# Shaping a minibinder for an anti-sigma factor antagonist

The target is an anti-sigma factor antagonist from Oleidesulfovibrio, or possibly one domain of it.

Target sequence: MGGLSVEQQGDILHLGVDGELTQQVVPAIRKQCDKLLEIGVFTHLVVDLSGVPFIDSSGIGLLVSINSRLKGGGKHMLLYRPSDQAVKTLDLVQLLDFFTIIHTEDELLTVVGS

The starting design is a helical minibinder of 66 residues: MLEEIIEIFKSLPPSALDIKKKAAKTVRRYIDFYENGDINEEELDELLDFLLKNMKAAIKKLEEQQ

A model of the two together, with the target as the first chain:
């Protein structure tokens, strides 16, 4: 179940993560992300976290790394439907407002249209 | 960046103790992310800058409520 799904619609690249986002799986996901982000032509990356029940420090580190890399390239990362555990974990480390978090397709269209 | 955070720590009044305690804990957590290899040095600097901005905002709000 630990896998990465990829789909692009126009300028929006969608990454779906299914399963825990923790130390055991982050290295593999990071490798896949590195490939996609190196060659991808997009303006926004949507990281769909609706299938992620757990995130640890390695998972947070991955999200920070992707966000930093995209920002350096003039692109934007959005976190889509993080679990209650993920929200609480991000809040504990004072990174909840560091990321752009959305919960609906309408919110996505609003952020991208900005 | 850490240097600027430390200077703010030194200047905080007793009424901002909660801001100071929360910031110190968060600095330690970001340093731990870096030492564990979860983030690199440039990413650590980015998180510390974010924390610094949050600290300044919190201090400003506290002063406005005086």

The site is mostly helical. The target's Ile60, Val64, Val93, Leu95 and Phe98 form a hydrophobic patch, bordered by serines and other polar residues such as Lys71, Gln94 and Asp97. The binder faces it with helices 2 and 3 and the loop between them.

All structures and outcomes here are computed predictions, not laboratory measurements. Each round makes its swaps in the binder, starting from the best design so far.

## The polar border and the binder's loop

Q: E46D shortens a helix 3 glutamate that hydrogen-bonds to target Ser68, forms a salt bridge with Lys71 and packs against Phe98. Is the variant predicted to bind worse than the starting design?

A: Yes, worse. Asp46 keeps only the Ser68 bond, and helix 2's contacts rearrange. The charge is unchanged, so the shorter reach is the likely problem.

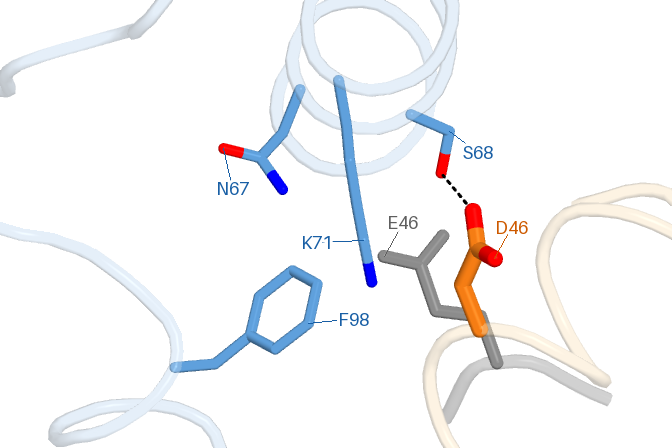
E46D near target Ser68, Lys71 and Phe98, with the old side chain gray, the new one orange and target residues blue. Throughout, dashed lines are the polar contacts of just the one model drawn; a bond that most other predictions lack is treated as absent in the text.

Q: E46I puts a branched hydrocarbon in place of the same glutamate. Does it leave predicted affinity intact?

A: No, it drops. Ile46 touches Phe98 but cannot bond to Ser68 or Lys71, and the binder's Ile39 loses target Gly61 and Val64. Packing alone seems insufficient here.

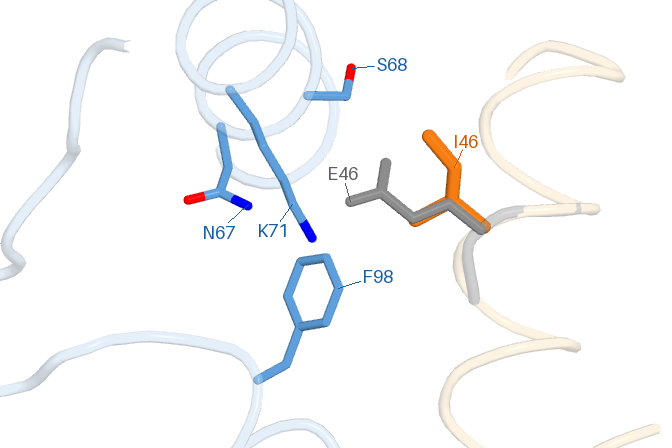
E46I beside target Ser68, Lys71 and Phe98.

Q: Y30D/F33P/D38G replaces Tyr30, which bonds to target Val93's backbone and packs on Val93 and Leu95; Phe33, against target Ser57 and Ile60; and Asp38, bonded to target Ser57 and Ser58. Does the modelled fit improve?

A: No, it worsens greatly, and no reliable pose emerges. Losing two aromatic rings and putting proline in a helix could both contribute.

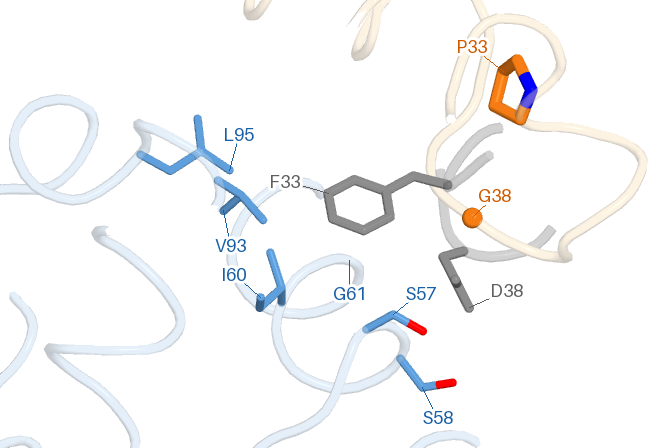
D38G and F33P laid onto the earlier pose, near target Ser57, Ser58 and Ile60.

Q: D38Y alone replaces the loop aspartate bonded to target Ser57 and Ser58. Should it go forward for affinity maturation?

A: Yes; it boosts predicted binding and gives the best design so far. Tyr38 packs on both serines and hydrogen-bonds to target Gln23, while its backbone bonds to target Arg30. The ring probably covers more surface while its hydroxyl reaches a new partner.

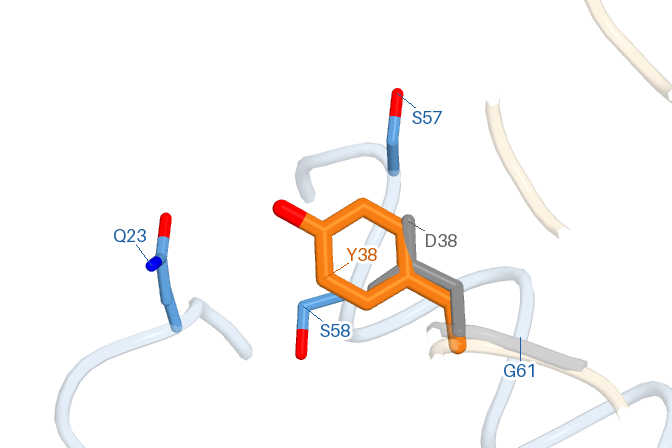
D38Y among target Gln23, Ser57 and Ser58.

Q: K22Y/F33Y/Y38F/F50G changes Lys22, at target Gln94; Phe33, at target Ser57 and Ile60; the new Tyr38; and Phe50, on target Leu95, Asp97 and Phe98. If built, would it be expected to beat the best design so far?

A: Probably not; it falls far short, with no trustworthy placement. Glycine removes a large contact and tends to weaken helices, but any of these swaps could share the blame.

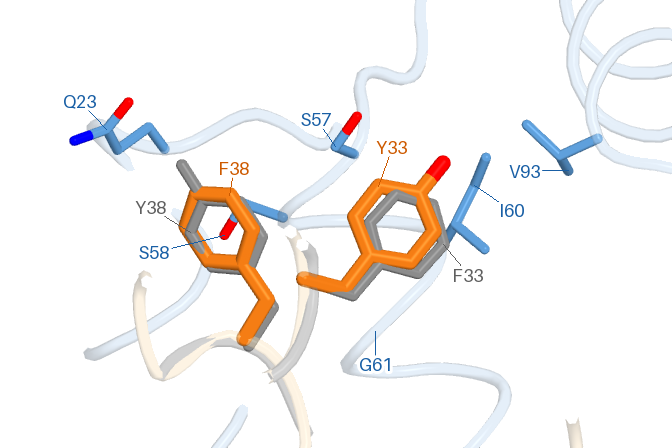
Y38F and F33Y laid onto the earlier pose, near target Gln23, Ser57 and Ile60.

## The hydrophobic patch and its rim

Q: R29A/F33M/I39L/L47V replaces Arg29, bonded to target Leu92's backbone; Phe33, on target Ser57 and Ile60; Ile39, on target Gly61 and Val64; and Leu47, on target Val64, Leu95 and Phe98. True or false: predicted binding changes very little.

A: False; it improves, and all four swaps carry forward. Met33 keeps its partners, Leu39 keeps Val64, Val47 keeps Val64 and Leu95, and Ala29 just grazes target Val93. Contacts are lost overall, so they do not explain the gain.

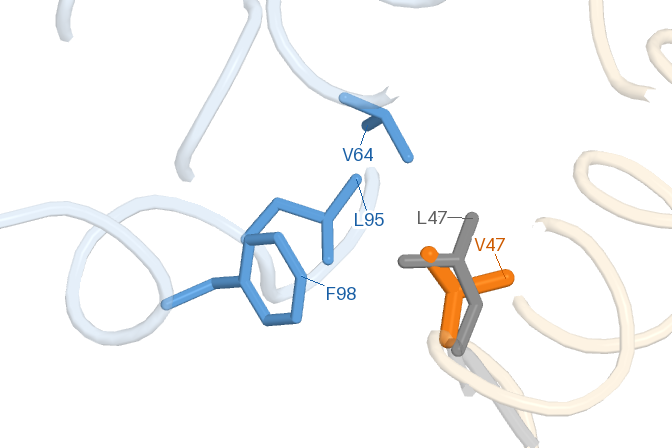
L47V against target Val64, Leu95 and Phe98.

Q: T26L/A29L/M33L/E43Y changes Thr26, bonded to target Gln94 and packed on Val93; Ala29, grazing Val93; Met33, on target Ser57 and Ile60; and Glu43, bonded to target Ser65 and packed on Val64. Is predicted binding worse?

A: Yes, far worse, and the pose becomes uncertain. Added bulk and disrupted hydrogen bonds are plausible causes.

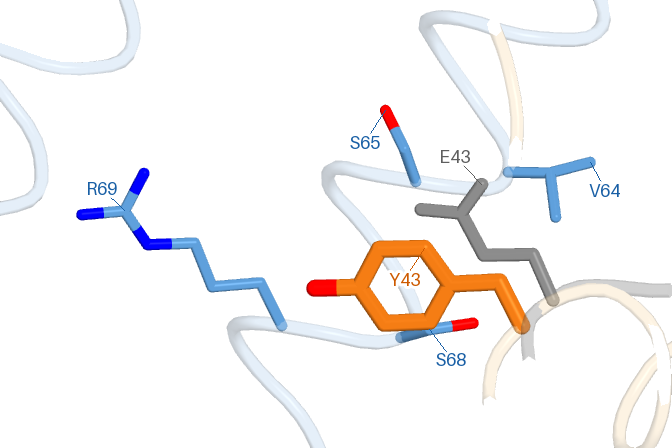
E43Y beside target Val64, Ser65 and Ser68.

Q: K22R replaces a helix 2 lysine that now only brushes target Gln94. Is predicted affinity preserved?

A: Yes, it is about the same, and the swap is not kept. Arg22 packs on Gln94 and reaches target Asp91 with a salt bridge and a hydrogen bond to its backbone. Competition from water may limit their value.

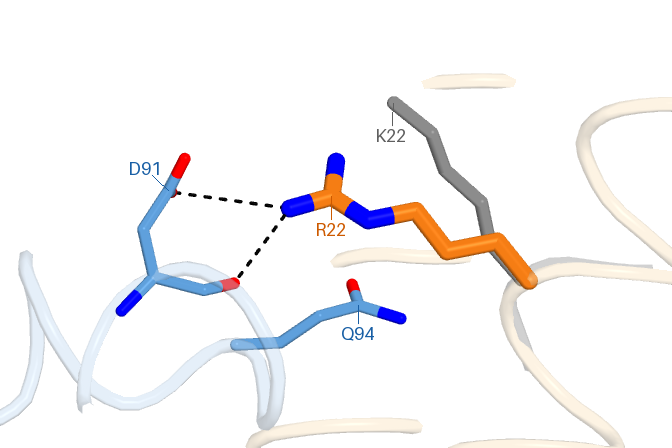
K22R near target Asp91 and Gln94.

Q: F50R replaces the helix 3 ring resting on target Asp97 and Phe98. Does it improve modelled complementarity?

A: No, predicted binding worsens sharply. Arg50 forms a salt bridge with Asp97, bonds to its backbone and still touches Phe98. A flexible, charged chain is probably a poor substitute for a ring beside the hydrophobic patch.

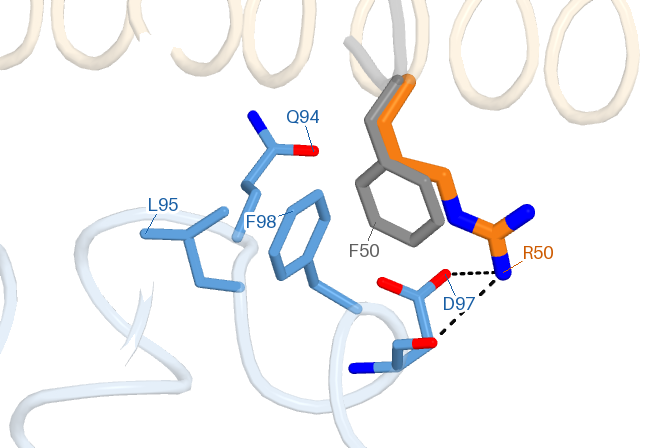
F50R by target Leu95, Asp97 and Phe98.

Q: A29I/Y30F/E43K/F50Y enlarges Ala29 near target Val93, removes the Tyr30 hydroxyl by Val93's backbone, reverses Glu43's charge at target Ser65, and adds a hydroxyl to Phe50 by target Asp97 and Phe98. Is it worth carrying forward?

A: No; it badly undermines predicted binding, leaving no dependable pose. The lost Tyr30 hydrogen bond is one suspect among several.

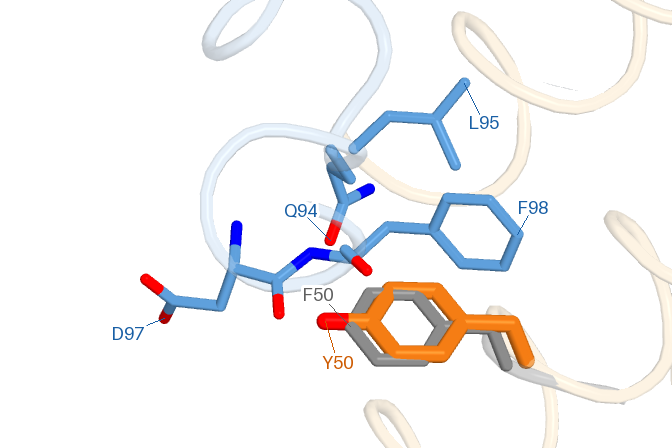
F50Y near target Leu95, Asp97 and Phe98.

Q: T26M/L39S/E46H/V47M replaces Thr26, at target Val93 and Gln94; Leu39, on target Val64; Glu46, at target Ser68, Lys71 and Phe98; and Val47, on target Val64 and Leu95. Would it be expected to outdo the best design so far?

A: Probably not; it falls far behind and cannot be placed with confidence. Losing Glu46 hurt in earlier rounds, and serine offers Val64 little hydrophobic cover.

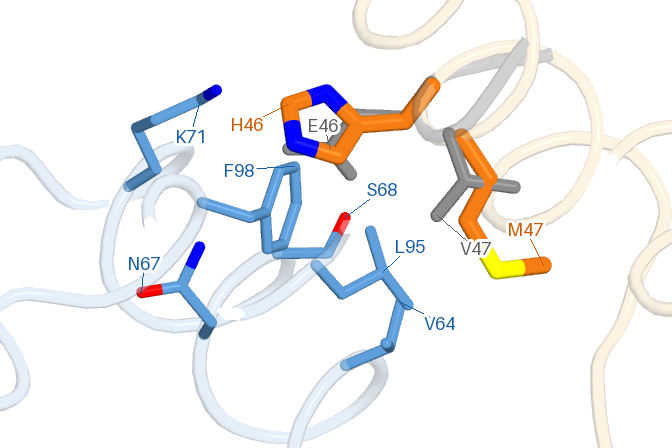
E46H and V47M laid onto the earlier pose, near target Val64, Lys71 and Phe98.

Q: V47L restores leucine where valine packs on target Val64 and Leu95. True or false: predicted binding hardly changes.

A: True, so Val47 stays. Leu47 also reaches target Phe98, but either side chain seems to cover the patch adequately.

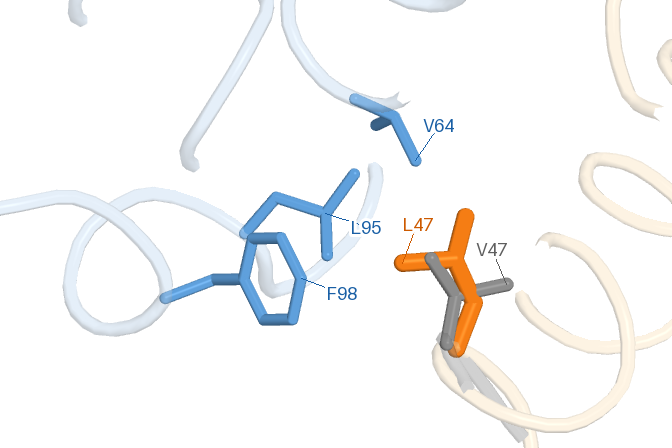
V47L facing target Val64, Leu95 and Phe98.

Q: E46K reverses the charge of the glutamate touching target Ser68, Lys71 and Phe98. Is the variant predicted to bind worse?

A: Yes. Lys46 merely packs on Ser68, and it may repel Lys71. Like aspartate and isoleucine, it lacks the salt bridge.

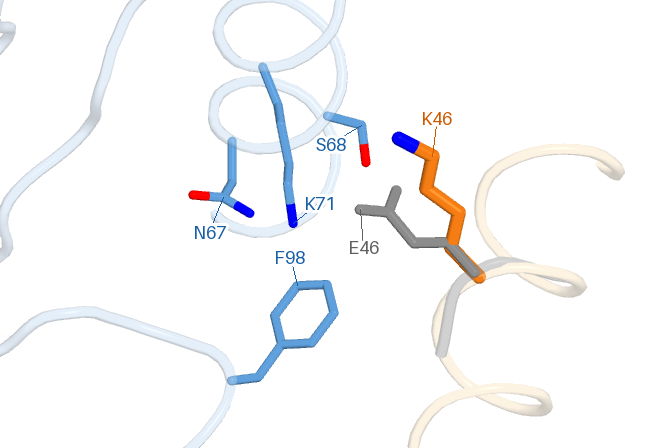
E46K near target Ser68, Lys71 and Phe98.

Q: A23P/Y30V/L39M/F50Q changes Ala23, grazing target Gln94; Tyr30, on target Val93 and Leu95; Leu39, on target Val64; and Phe50, on target Asp97 and Phe98. Does predicted affinity hold?

A: No, it drops steeply, with no convincing pose. Proline may distort helix 2, and two rings leave the patch at once.

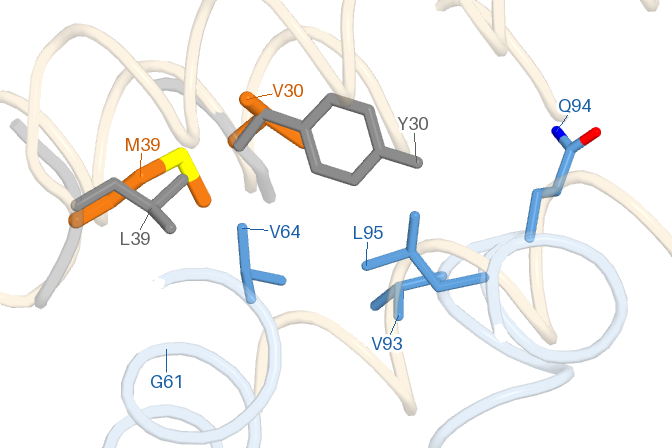
Y30V and L39M laid onto the earlier pose, near target Val64, Val93 and Leu95.

Q: T26F/F50I/L51N replaces Thr26, bonded to target Gln94; Phe50, on target Asp97 and Phe98; and Leu51, just touching Gln94. Does the modelled interface fit better?

A: No, much worse, and the binder's position is unresolved. A ring at 26 may crowd Gln94 and cannot supply threonine's hydrogen bond, though the swaps' effects cannot be separated.

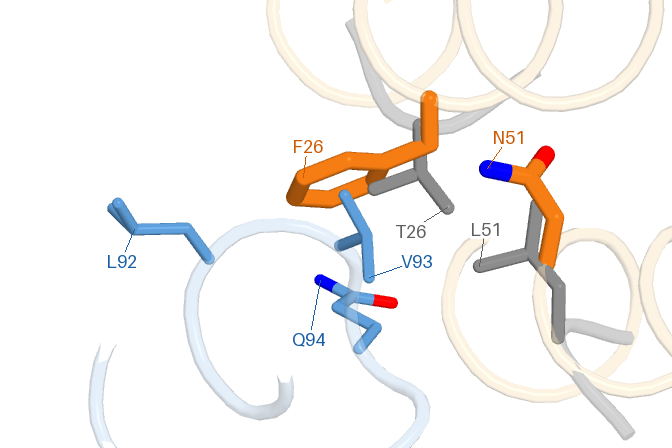
T26F and L51N around target Leu92, Val93 and Gln94.

## Positions on and off the contact face

Q: I8F/L12I/K22R changes Ile8 in helix 1 and Leu12 in a loop, neither in steady contact with the target, and Lys22, which brushes target Gln94. Should this set advance?

A: Yes; predicted binding rises, making it the best design so far. Arg22 again pairs with target Asp91, and Val47 gains target Phe98. Phe8 and Ile12 make no steady target contact. Since K22R alone was neutral, they may help through the binder's own packing, separately or together with Arg22.

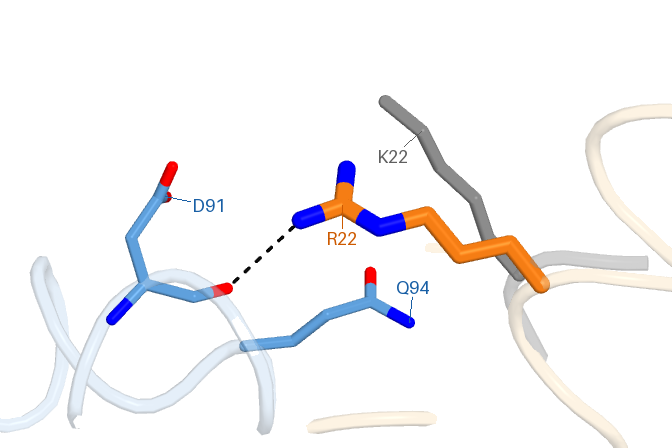
K22R beside target Asp91 and Gln94.

Q: A58Q enlarges a helix 3 alanine with no steady target contact. If made, would it be expected to beat the best design so far?

A: Probably not; it falls short. Gln58 also stays clear of the target, yet Thr26 loses its packing on target Gln94 and Val47 loses target Phe98. The effect appears indirect.

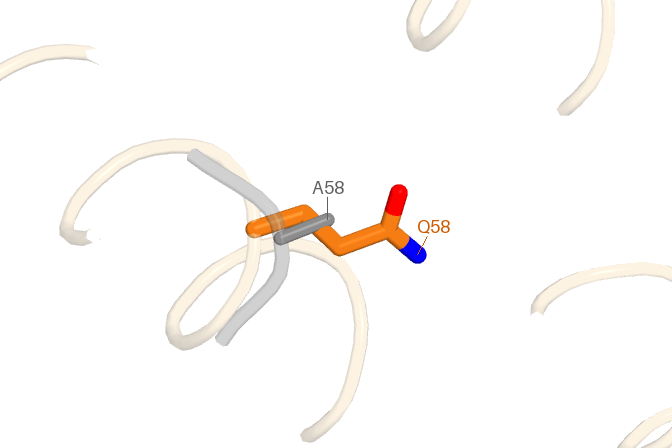
A58Q with the old binder laid onto the new pose and no target residue close enough to draw.

Q: V47L returns, with valine now touching target Val64, Leu95 and Phe98. True or false: it makes little difference to predicted binding.

A: True, and valine is retained. Leucine touches the same partners, again suggesting room for either.

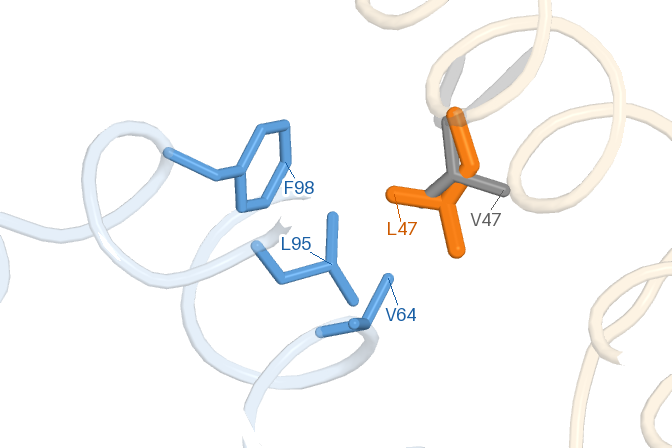
V47L against target Val64, Leu95 and Phe98.

Q: K21R/M33F/V47A changes Lys21, with no steady target contact; Met33, on target Ser57 and Ile60; and Val47, on target Val64, Leu95 and Phe98. Is predicted binding worse?

A: Yes. The pose shifts, and none of the new residues touches the target steadily. Phe33 made contact in earlier designs, so the undersized Ala47 is a plausible, unproven cause.

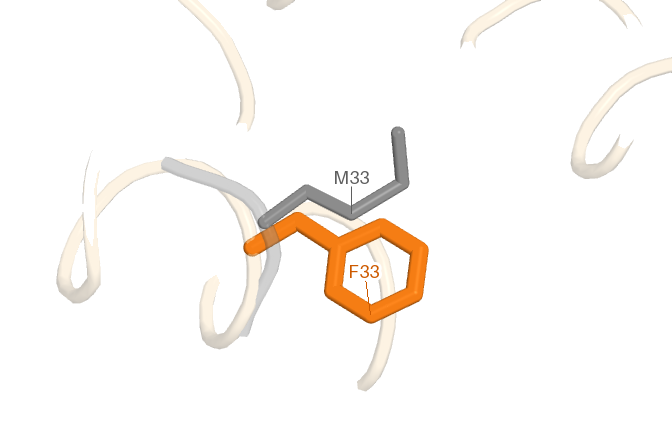
M33F with the old binder laid onto the new pose and no target residue close enough to draw.

## The interface as a whole

The best design overall carries I8F/L12I/K22R/R29A/F33M/D38Y/I39L/L47V. It is predicted to bind far better than the starting design, with a confidently modelled interface.

Final sequence: MLEEIIEFFKSIPPSALDIKKRAAKTVRAYIDMYENGYLNEEELDEVLDFLLKNMKAAIKKLEEQQ

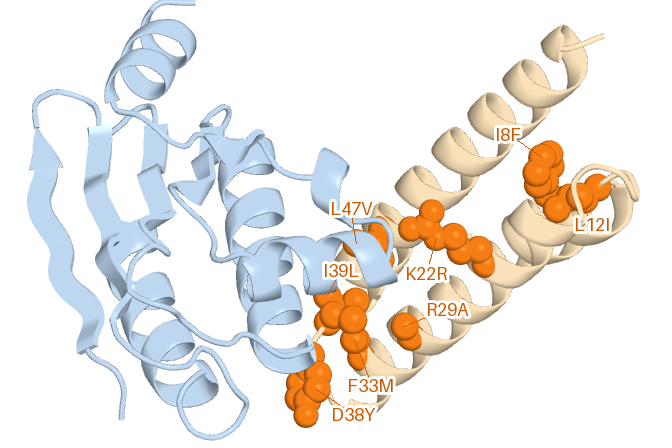
The final complex, with the target pale blue, the binder pale orange and side chains that differ from the start as orange spheres.

The predictions favor hydrophobic cover from binder Tyr30, Met33, Leu39, Val47 and Phe50, spanning target Ile60, Val64, Val93, Leu95 and Phe98. Position 47 takes valine or leucine, while 50 prefers phenylalanine to arginine. At 38, tyrosine over target Ser57 and Ser58 beats aspartate.

Around the rim, they favor a long acidic side chain at 46, reaching target Ser68 and Lys71. Thr26, Tyr30 and Glu43 hydrogen-bond to target Gln94, the Val93 backbone and Ser65 respectively, and look worth keeping, although they were only changed in combinations. Arg22 suits target Asp91 but brings no clear gain alone.

The predictions argue against shortening, neutralizing or reversing Glu46, and against trading the Phe50 ring for a salt bridge. More tentatively, they discourage proline or glycine in the contact helices and stripping several hydrophobic contacts at once.